# Fitting a nanobody to a hydrophobic patch with an acidic rim

A surface that mixes exposed hydrophobic side chains with acidic ones poses two problems: a binder must cover the nonpolar atoms, and it must leave the carboxylates either in water or paired with polar partners. The target here, a putative quinol monooxygenase from Actinomycetes, presents such a site to a nanobody. All structures and binding outcomes below are computational predictions, with no experimental measurement behind them.

Target sequence: MESPIVVVATIVPKKAAWDEVVSILNATQADVHSNESGCELYALHTDDECLVMVEKWTGRAELDQHFAAPPFNALGGLLEGKLAAEIEIKELRPVPAGSPTQGQL

Starting nanobody: EVQLVESGGGLVQPGGSLRLSCAASGRITGSMAMAWFRQAPGQEREFVAGIRVASGDTLYADSVRGRFTNSRDNSKNTLYLQMNSLRAEDTAVYYCAAKSLLSGPDIPDEGKYKYWGQGTLVTVSS

Predicted structure:
């Protein structure tokens, strides 16, 4: 269990495909939650203009396993033609401060 | 934002070897793939070799399989193409490219690559 990695993925669906993209992502969440033990968080969020997946992984190896795993590898095909922009992925290291429950994920 | 810079091209005799480098500035993540494409004079650009960053899995065009080796040095953020047994038909400008795997899983699909280098010329001639 090395340093955790936080991932923030921004997903901008085409308007006509919004519900379909949410449905695809919800299915992906279920697969990741069930099958990827290194996943500590894989949670979909929205500001009504875009979707944001906020993720926490136990370490680098576990995140890399996710990128090689079937749920992630299927996403490109399932989302093809349904997005208004390329998915932006940021990998972040925590910078802990204060309370363990409030100052980091 | 990713920027890619190729180097290592040059003039080489048939049967010779060259090693191309593609230095990346910016973050190449495990969610990405990198590839080499080449374009000979008067020809369309074609896929040569690709690599999935996280797994290290590689894919080769049939025309180069067994002669070219694609590899990546994680510590230097650099993609390499070792080219052996070079033929006149390998003469081309070689481009390094990178894409998100979420743009599509098909590594050879040139149209899915967002980041491109300027190219390095390889000439195979006596």
């Amino acid at each position: 269990m090395e340093s955790p990695i936080v991932v923030v993925a921004t997903i901008v669906p085409k308007k006509a495909a919004w519900d379909e993209v949410v449905s695809i992502l919800n299915a992906t969440q279920a697969d990741v939650h069930s099958n990827e033990s290194g996943c500590e968080l894989y949670a979909l969020h929205t500001d009504d203009e875009c979707l944001v997946m906020v993720e926490k992984w136990t370490g680098r190896a576990e995140l890399d396993q996710h990128f090689a795993a079937p749920p992630f590898n299927a996403l490109g095909g399932l989302l093809e033609g349904k997005l208004a922009a390329e998915i932006e992925i940021k990998e972040l290291r925590p910078v802990p401060a204060g309370s363990p429950t409030q100052g980091q994920l | 934002e990713v920027q890619l810079v190729e180097s290592g091209g040059g003039l080489v005799q048939p049967g010779g070897s060259l090693r191309l480098s593609c230095a990346a500035s910016g973050r190449i993540t495990g969610s990405m793939a990198m590839a080499w494409f080449r374009q000979a004079p008067g020809q369309e650009r074609e896929f040569v070799a690709g690599i999935r960053v996280a797994s290290g899995d590689t894919l080769y065009a049939d025309s180069v399989r067994g002669r070219f080796t694609n590899s990546r040095d994680n510590s230097k953020n650099t993609l390499y193409l070792q080219m052996n047994s070079l033929r006149a038909e390998d003469t081309a400008v070689y481009y390094c490219a990178a894409k998100s795997l979420l743009s599509g899983p098909d590594i050879p699909d040139e149209g899915k690559y967002k980041y491109w280098g300027q190219g390095t010329l390889v000439t195979v001639s006596s």

Numbering is sequential along each chain and follows no antibody scheme. Residues belong to the nanobody unless assigned to the target.

Initially, S31 in CDR1 rests against target F67 and F72, and A54 in CDR2 against target D64 and F67. In CDR3, L101 meets target F72, while L102 spans target F72, L75 and I87. Around this patch, T29 lies against target E91, R52 hydrogen-bonds to target N73, and K112 pairs with target E80. Target E86 takes a hydrogen bond from S103 and a salt bridge from K114.

Each mutant is made from, and compared with, the best design so far, called the reference.

## The polar rim and the central leucine

R52->K + D106->N scores above the starting design and becomes the reference. Lysine only grazes target N73, where arginine made a hydrogen bond, and S103 loses its bond to target E86. Position 106 has no lasting contact in either form, so the contacts do not explain the gain.

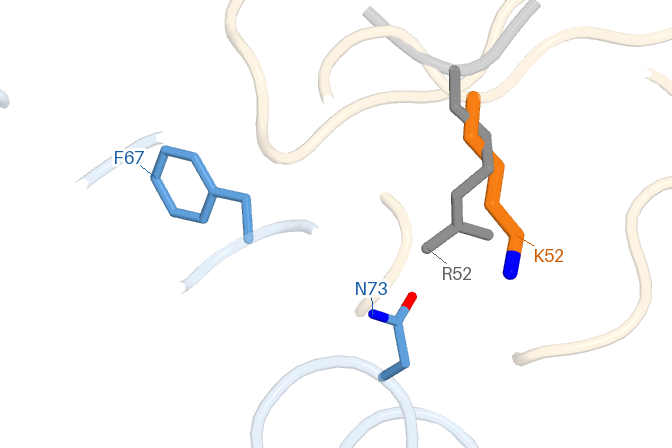
R52->K near target F67 and N73, with the old side chain gray, the new one orange and target residues blue, as in all close-ups. Throughout, dashed lines are the polar contacts of just the one model drawn; the description keeps to bonds found in a majority of the models.

G30->N + L102->I scores far below the reference. The mutant cannot be placed reliably on the target, so only the old contacts offer clues. G30 skims target D64 and F67 and may lack room for a side chain, while isoleucine, branching nearer the backbone than leucine, may fit the hydrophobic patch poorly.

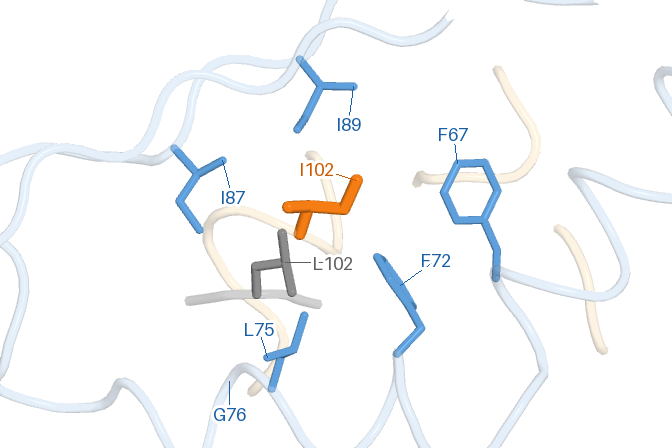
L102->I among target F72, L75 and I87.

T29->S + K52->L is expected to enhance affinity, and both substitutions are carried forward. S29 hydrogen-bonds to target E91, which threonine only brushed in the reference, while L52 makes no persistent contact. R27 now lies along target R60 and forms a salt bridge with target D64, and A54 gains target A68. CDR1 may be better seated, although neither substitution can be credited alone.

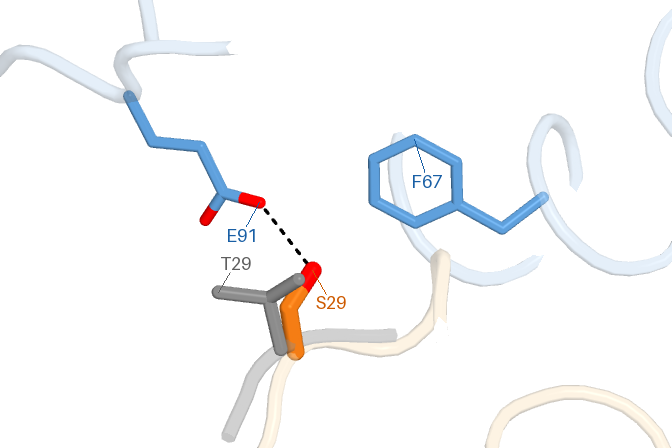
T29->S beside target F67 and E91.

## CDR1 and its neighbors along the target helices

R27->I + G104->S is far inferior by the score, and its binding mode is uncertain. R27 had formed salt bridges with target D64 and E91, despite the nearby positive charge of target R60. Isoleucine cannot replace them, which plausibly contributes, but serine also adds bulk where G104 passed close to target G76.

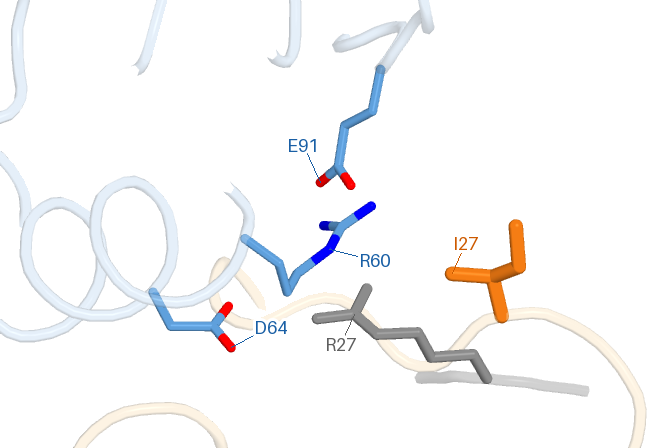
R27->I laid onto the earlier design's pose, with target R60, D64 and E91.

G30->N + S31->E is expected to reduce affinity greatly. No dependable complex emerges. Glutamate would bring a charge to where S31 met target F67 and F72, probably at a cost in lost hydration, though the asparagine may also be responsible.

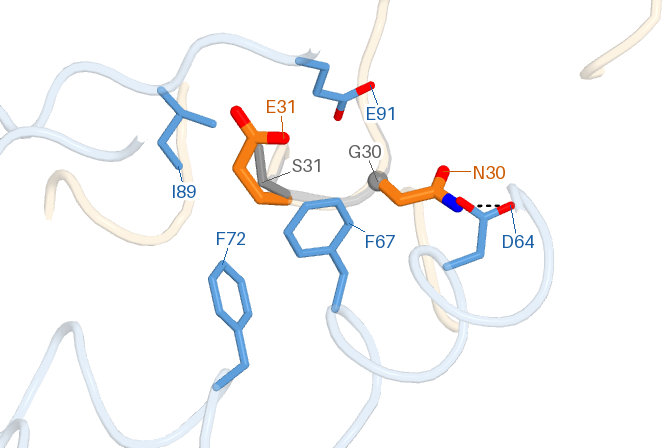
G30->N + S31->E near target D64, F67, F72 and E91.

With S29->T + N106->D, the design scores far below the reference. Threonine still touches target E91 but forms no hydrogen bond, R27 loses target R60 and D64, and A54 trades target A68 for D64. This reverses the contact gains that accompanied S29, suggesting that serine helps position CDR1. An effect of restoring negative charge at 106, which makes no stable contact, cannot be excluded.

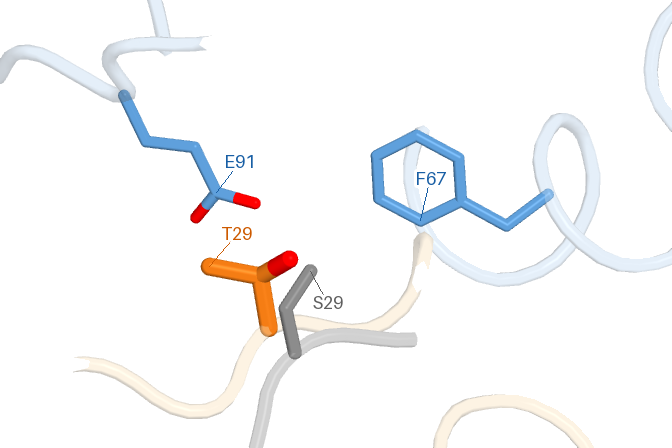
S29->T beside target F67 and E91.

L102->I + I107->M is greatly inferior by the score and has no well-defined placement. I107 had no regular contact with the target, whereas L102 covered target F72, L75 and I87. Since this is another poor result with I102, side-chain shape probably matters there, although M107 could disturb the loop itself.

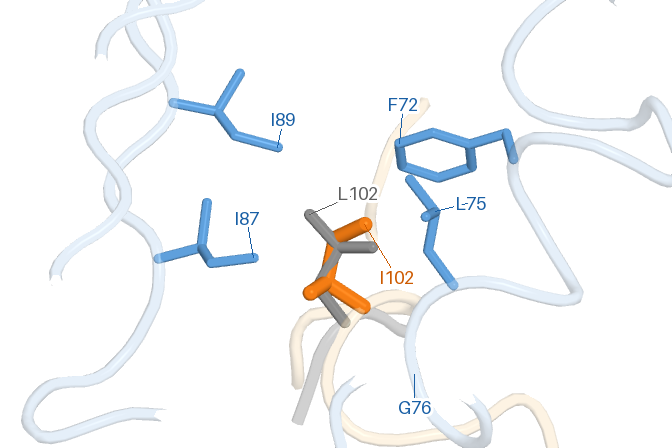
L102->I with target F72, L75, I87 and I89.

A large reduction in affinity is expected for G30->K + S55->D. Its orientation on the target is unresolved. Both substitutions put charges at points of glancing contact, G30 by target D64 and F67 and S55 by target A68. Any attraction between lysine and target D64 appears insufficient to compensate.

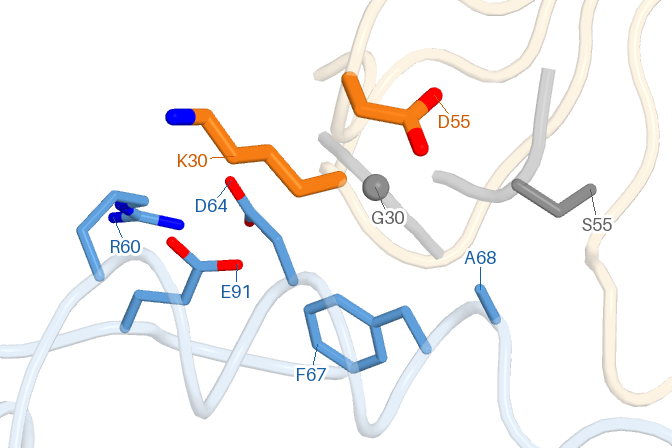
G30->K + S55->D near target D64, F67 and A68.

S31->R + G104->S scores far below the reference, leaving no trustworthy geometry. Arginine can stack on aromatic rings, but it may be too long for the space that serine occupied against target F67 and F72. The contribution of S104 cannot be separated.

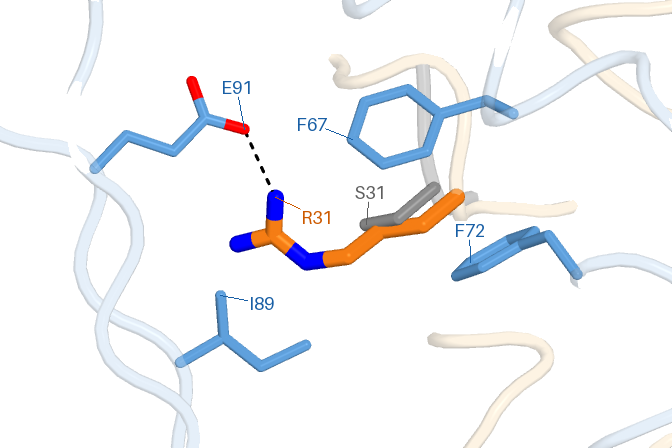
S31->R facing target F67 and F72.

## The aromatic patch

R27->Q + L102->Y is expected to reduce affinity sharply. Tyrosine keeps leucine's partners and also reaches target I89, but glutamine loses arginine's salt bridges and merely grazes target E91. A54 shifts from target A68 to D64, P105 leaves target G77, and K114 gains packing against target E86. Lost charge pairing, displacement by the larger ring, or both may outweigh the added hydrophobic contact.

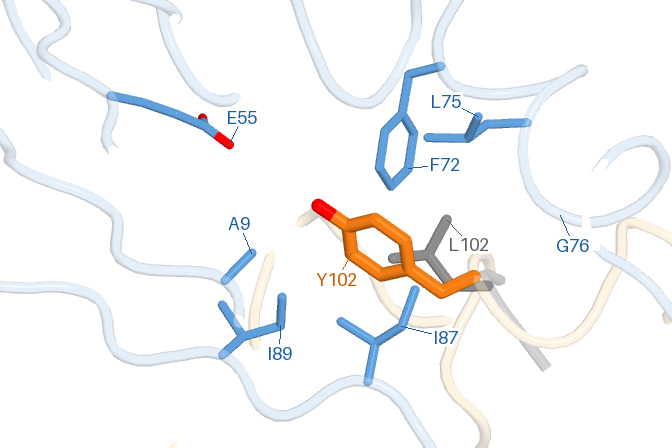
L102->Y among target F72, L75, I87 and I89.

G30->S + S31->T is far inferior by the score. Although the additions are small, the complex is no longer predicted with confidence. The loop may run too close to target F67 and F72 to admit them, or it may need a backbone conformation that glycine adopts more easily.

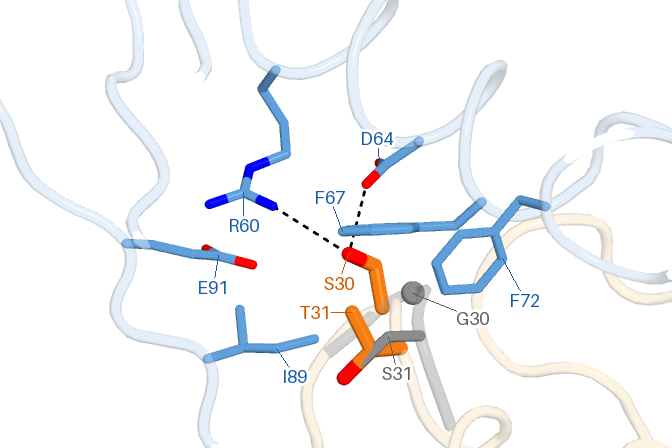
G30->S + S31->T beside target D64, F67 and F72.

I28->T + S31->I scores far below the reference and yields no reliable arrangement. Isoleucine is chemically suited to the target phenylalanines that S31 touched, so any penalty at 31 is more likely one of shape. I28 had no sustained target contact but may support the loop internally.

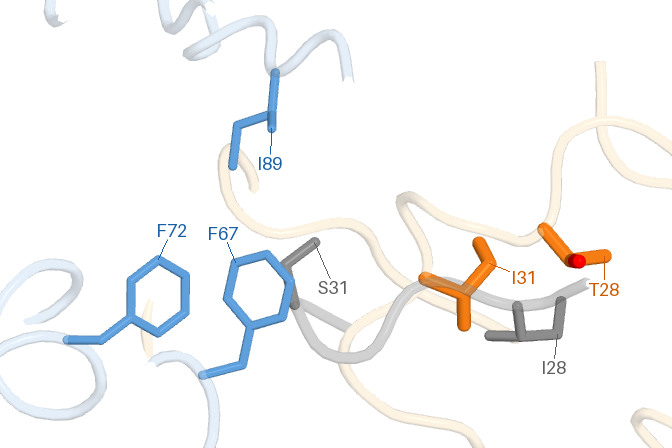
I28->T + S31->I laid onto the earlier design's pose, with target F67, F72 and I89.

For G30->T + S31->K, affinity is expected to fall steeply. The new contacts cannot be assigned, but a branched residue followed by a long, charged one could crowd the approach to target F67 and F72.

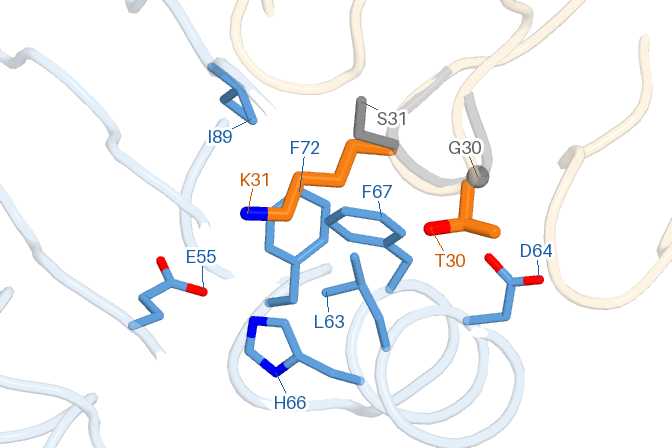
G30->T + S31->K laid onto the earlier design's pose, with target D64, F67 and F72.

## The loops around target F72 and N73

L101->K + G104->S scores below the reference. Lysine stays against target F72 and adds hydrogen bonds to target N73 and the backbone of target F67, while position 104 loses its light contact with target G76. The new bonds may not repay the cost of partly burying a charge. The complex remains well defined, so S104 does not invariably prevent a predicted fit.

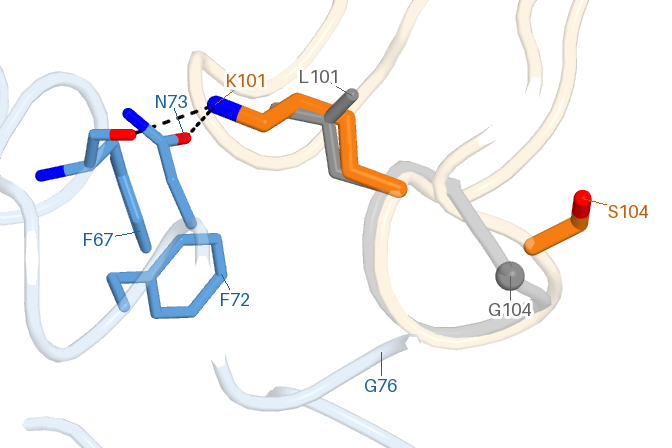
L101->K + G104->S with target F67, F72, N73 and G76.

S29->M + L101->M is inferior by the score. M29 lies against target I89 and E91 without serine's hydrogen bond, and R27 again loses target R60 and D64. M101 only skims target F72, N73 and G76, where leucine sat firmly on the aromatic ring. Either loss could account for the decline.

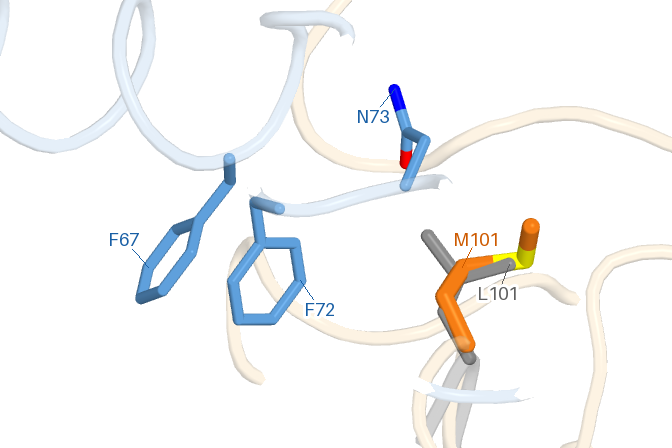
L101->M near target F67, F72 and N73.

S31->G + K114->S is expected to reduce affinity greatly, and no clear binding mode remains. Glycine removes the side chain that met target F67 and F72, while serine cannot keep the salt bridge from K114 to target E86. Smaller may therefore not be better at 31, though the two effects are confounded.

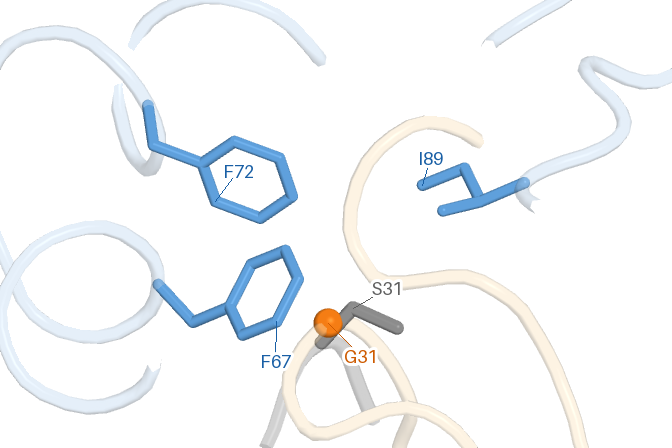
S31->G facing target F67, F72 and I89.

L52->K + L101->V scores above the reference and replaces it. K52 hydrogen-bonds to target N73, where leucine had no steady partner, and valine preserves contact with target F72 using less bulk. Since K52 only grazed target N73 in an earlier design, its bond seems to depend on the surrounding residues. Neither substitution is tested alone.

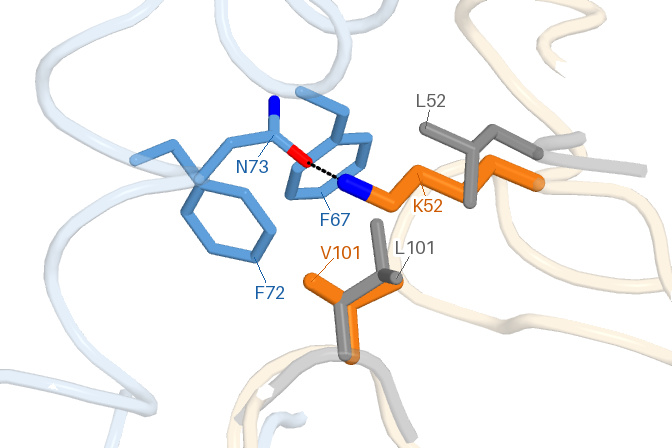
L52->K + L101->V beside target F67, F72 and N73.

A54->I + G104->N scores far below this new reference and cannot be positioned with confidence. A54 had fitted against target F67 and A68, and G104 lay just beside target G76. Larger side chains at either point may hold the loops away from the helical surface.

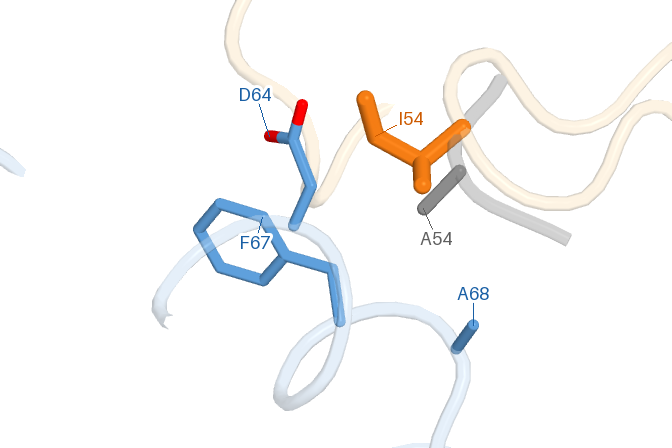
A54->I near target D64, F67 and A68.

## The interface as a whole

The best design carries T29->S + R52->K + L101->V + D106->N relative to the start. It scores far above the starting nanobody, and its interface is predicted with confidence.

Final nanobody: EVQLVESGGGLVQPGGSLRLSCAASGRISGSMAMAWFRQAPGQEREFVAGIKVASGDTLYADSVRGRFTNSRDNSKNTLYLQMNSLRAEDTAVYYCAAKSVLSGPNIPDEGKYKYWGQGTLVTVSS

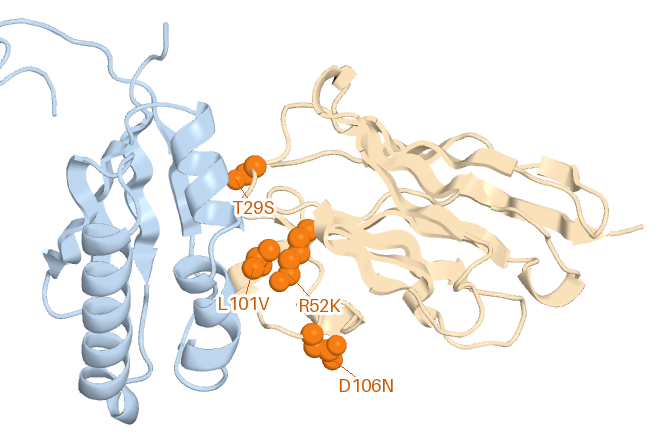
The final complex, with the target pale blue, the nanobody pale orange and side chains that differ from the start as orange spheres.

The predictions favor aliphatic side chains over the hydrophobic center: V101 on target F72, and L102 across target F72, L75 and I87. Small residues suit the close approach to the helices, with S31 on target F67 and F72, A54 on target F67 and A68, S55 on target A68, and P105 on target G77. At the rim, they favor polar partners: R27 forms a salt bridge with target D64, S29 and K52 hydrogen-bond to target E91 and N73 respectively, and K114 rests against target E86.

Because substitutions come in pairs, the cautions are inferences. The predictions argue against replacing G30, S31 or G104, enlarging A54, exchanging L102 for isoleucine or tyrosine, putting lysine or methionine at 101, and giving up the polar contacts of R27, S29 or K114. Overall, they favor compact loops lying close to the aromatic patch, with charged side chains kept to its edge.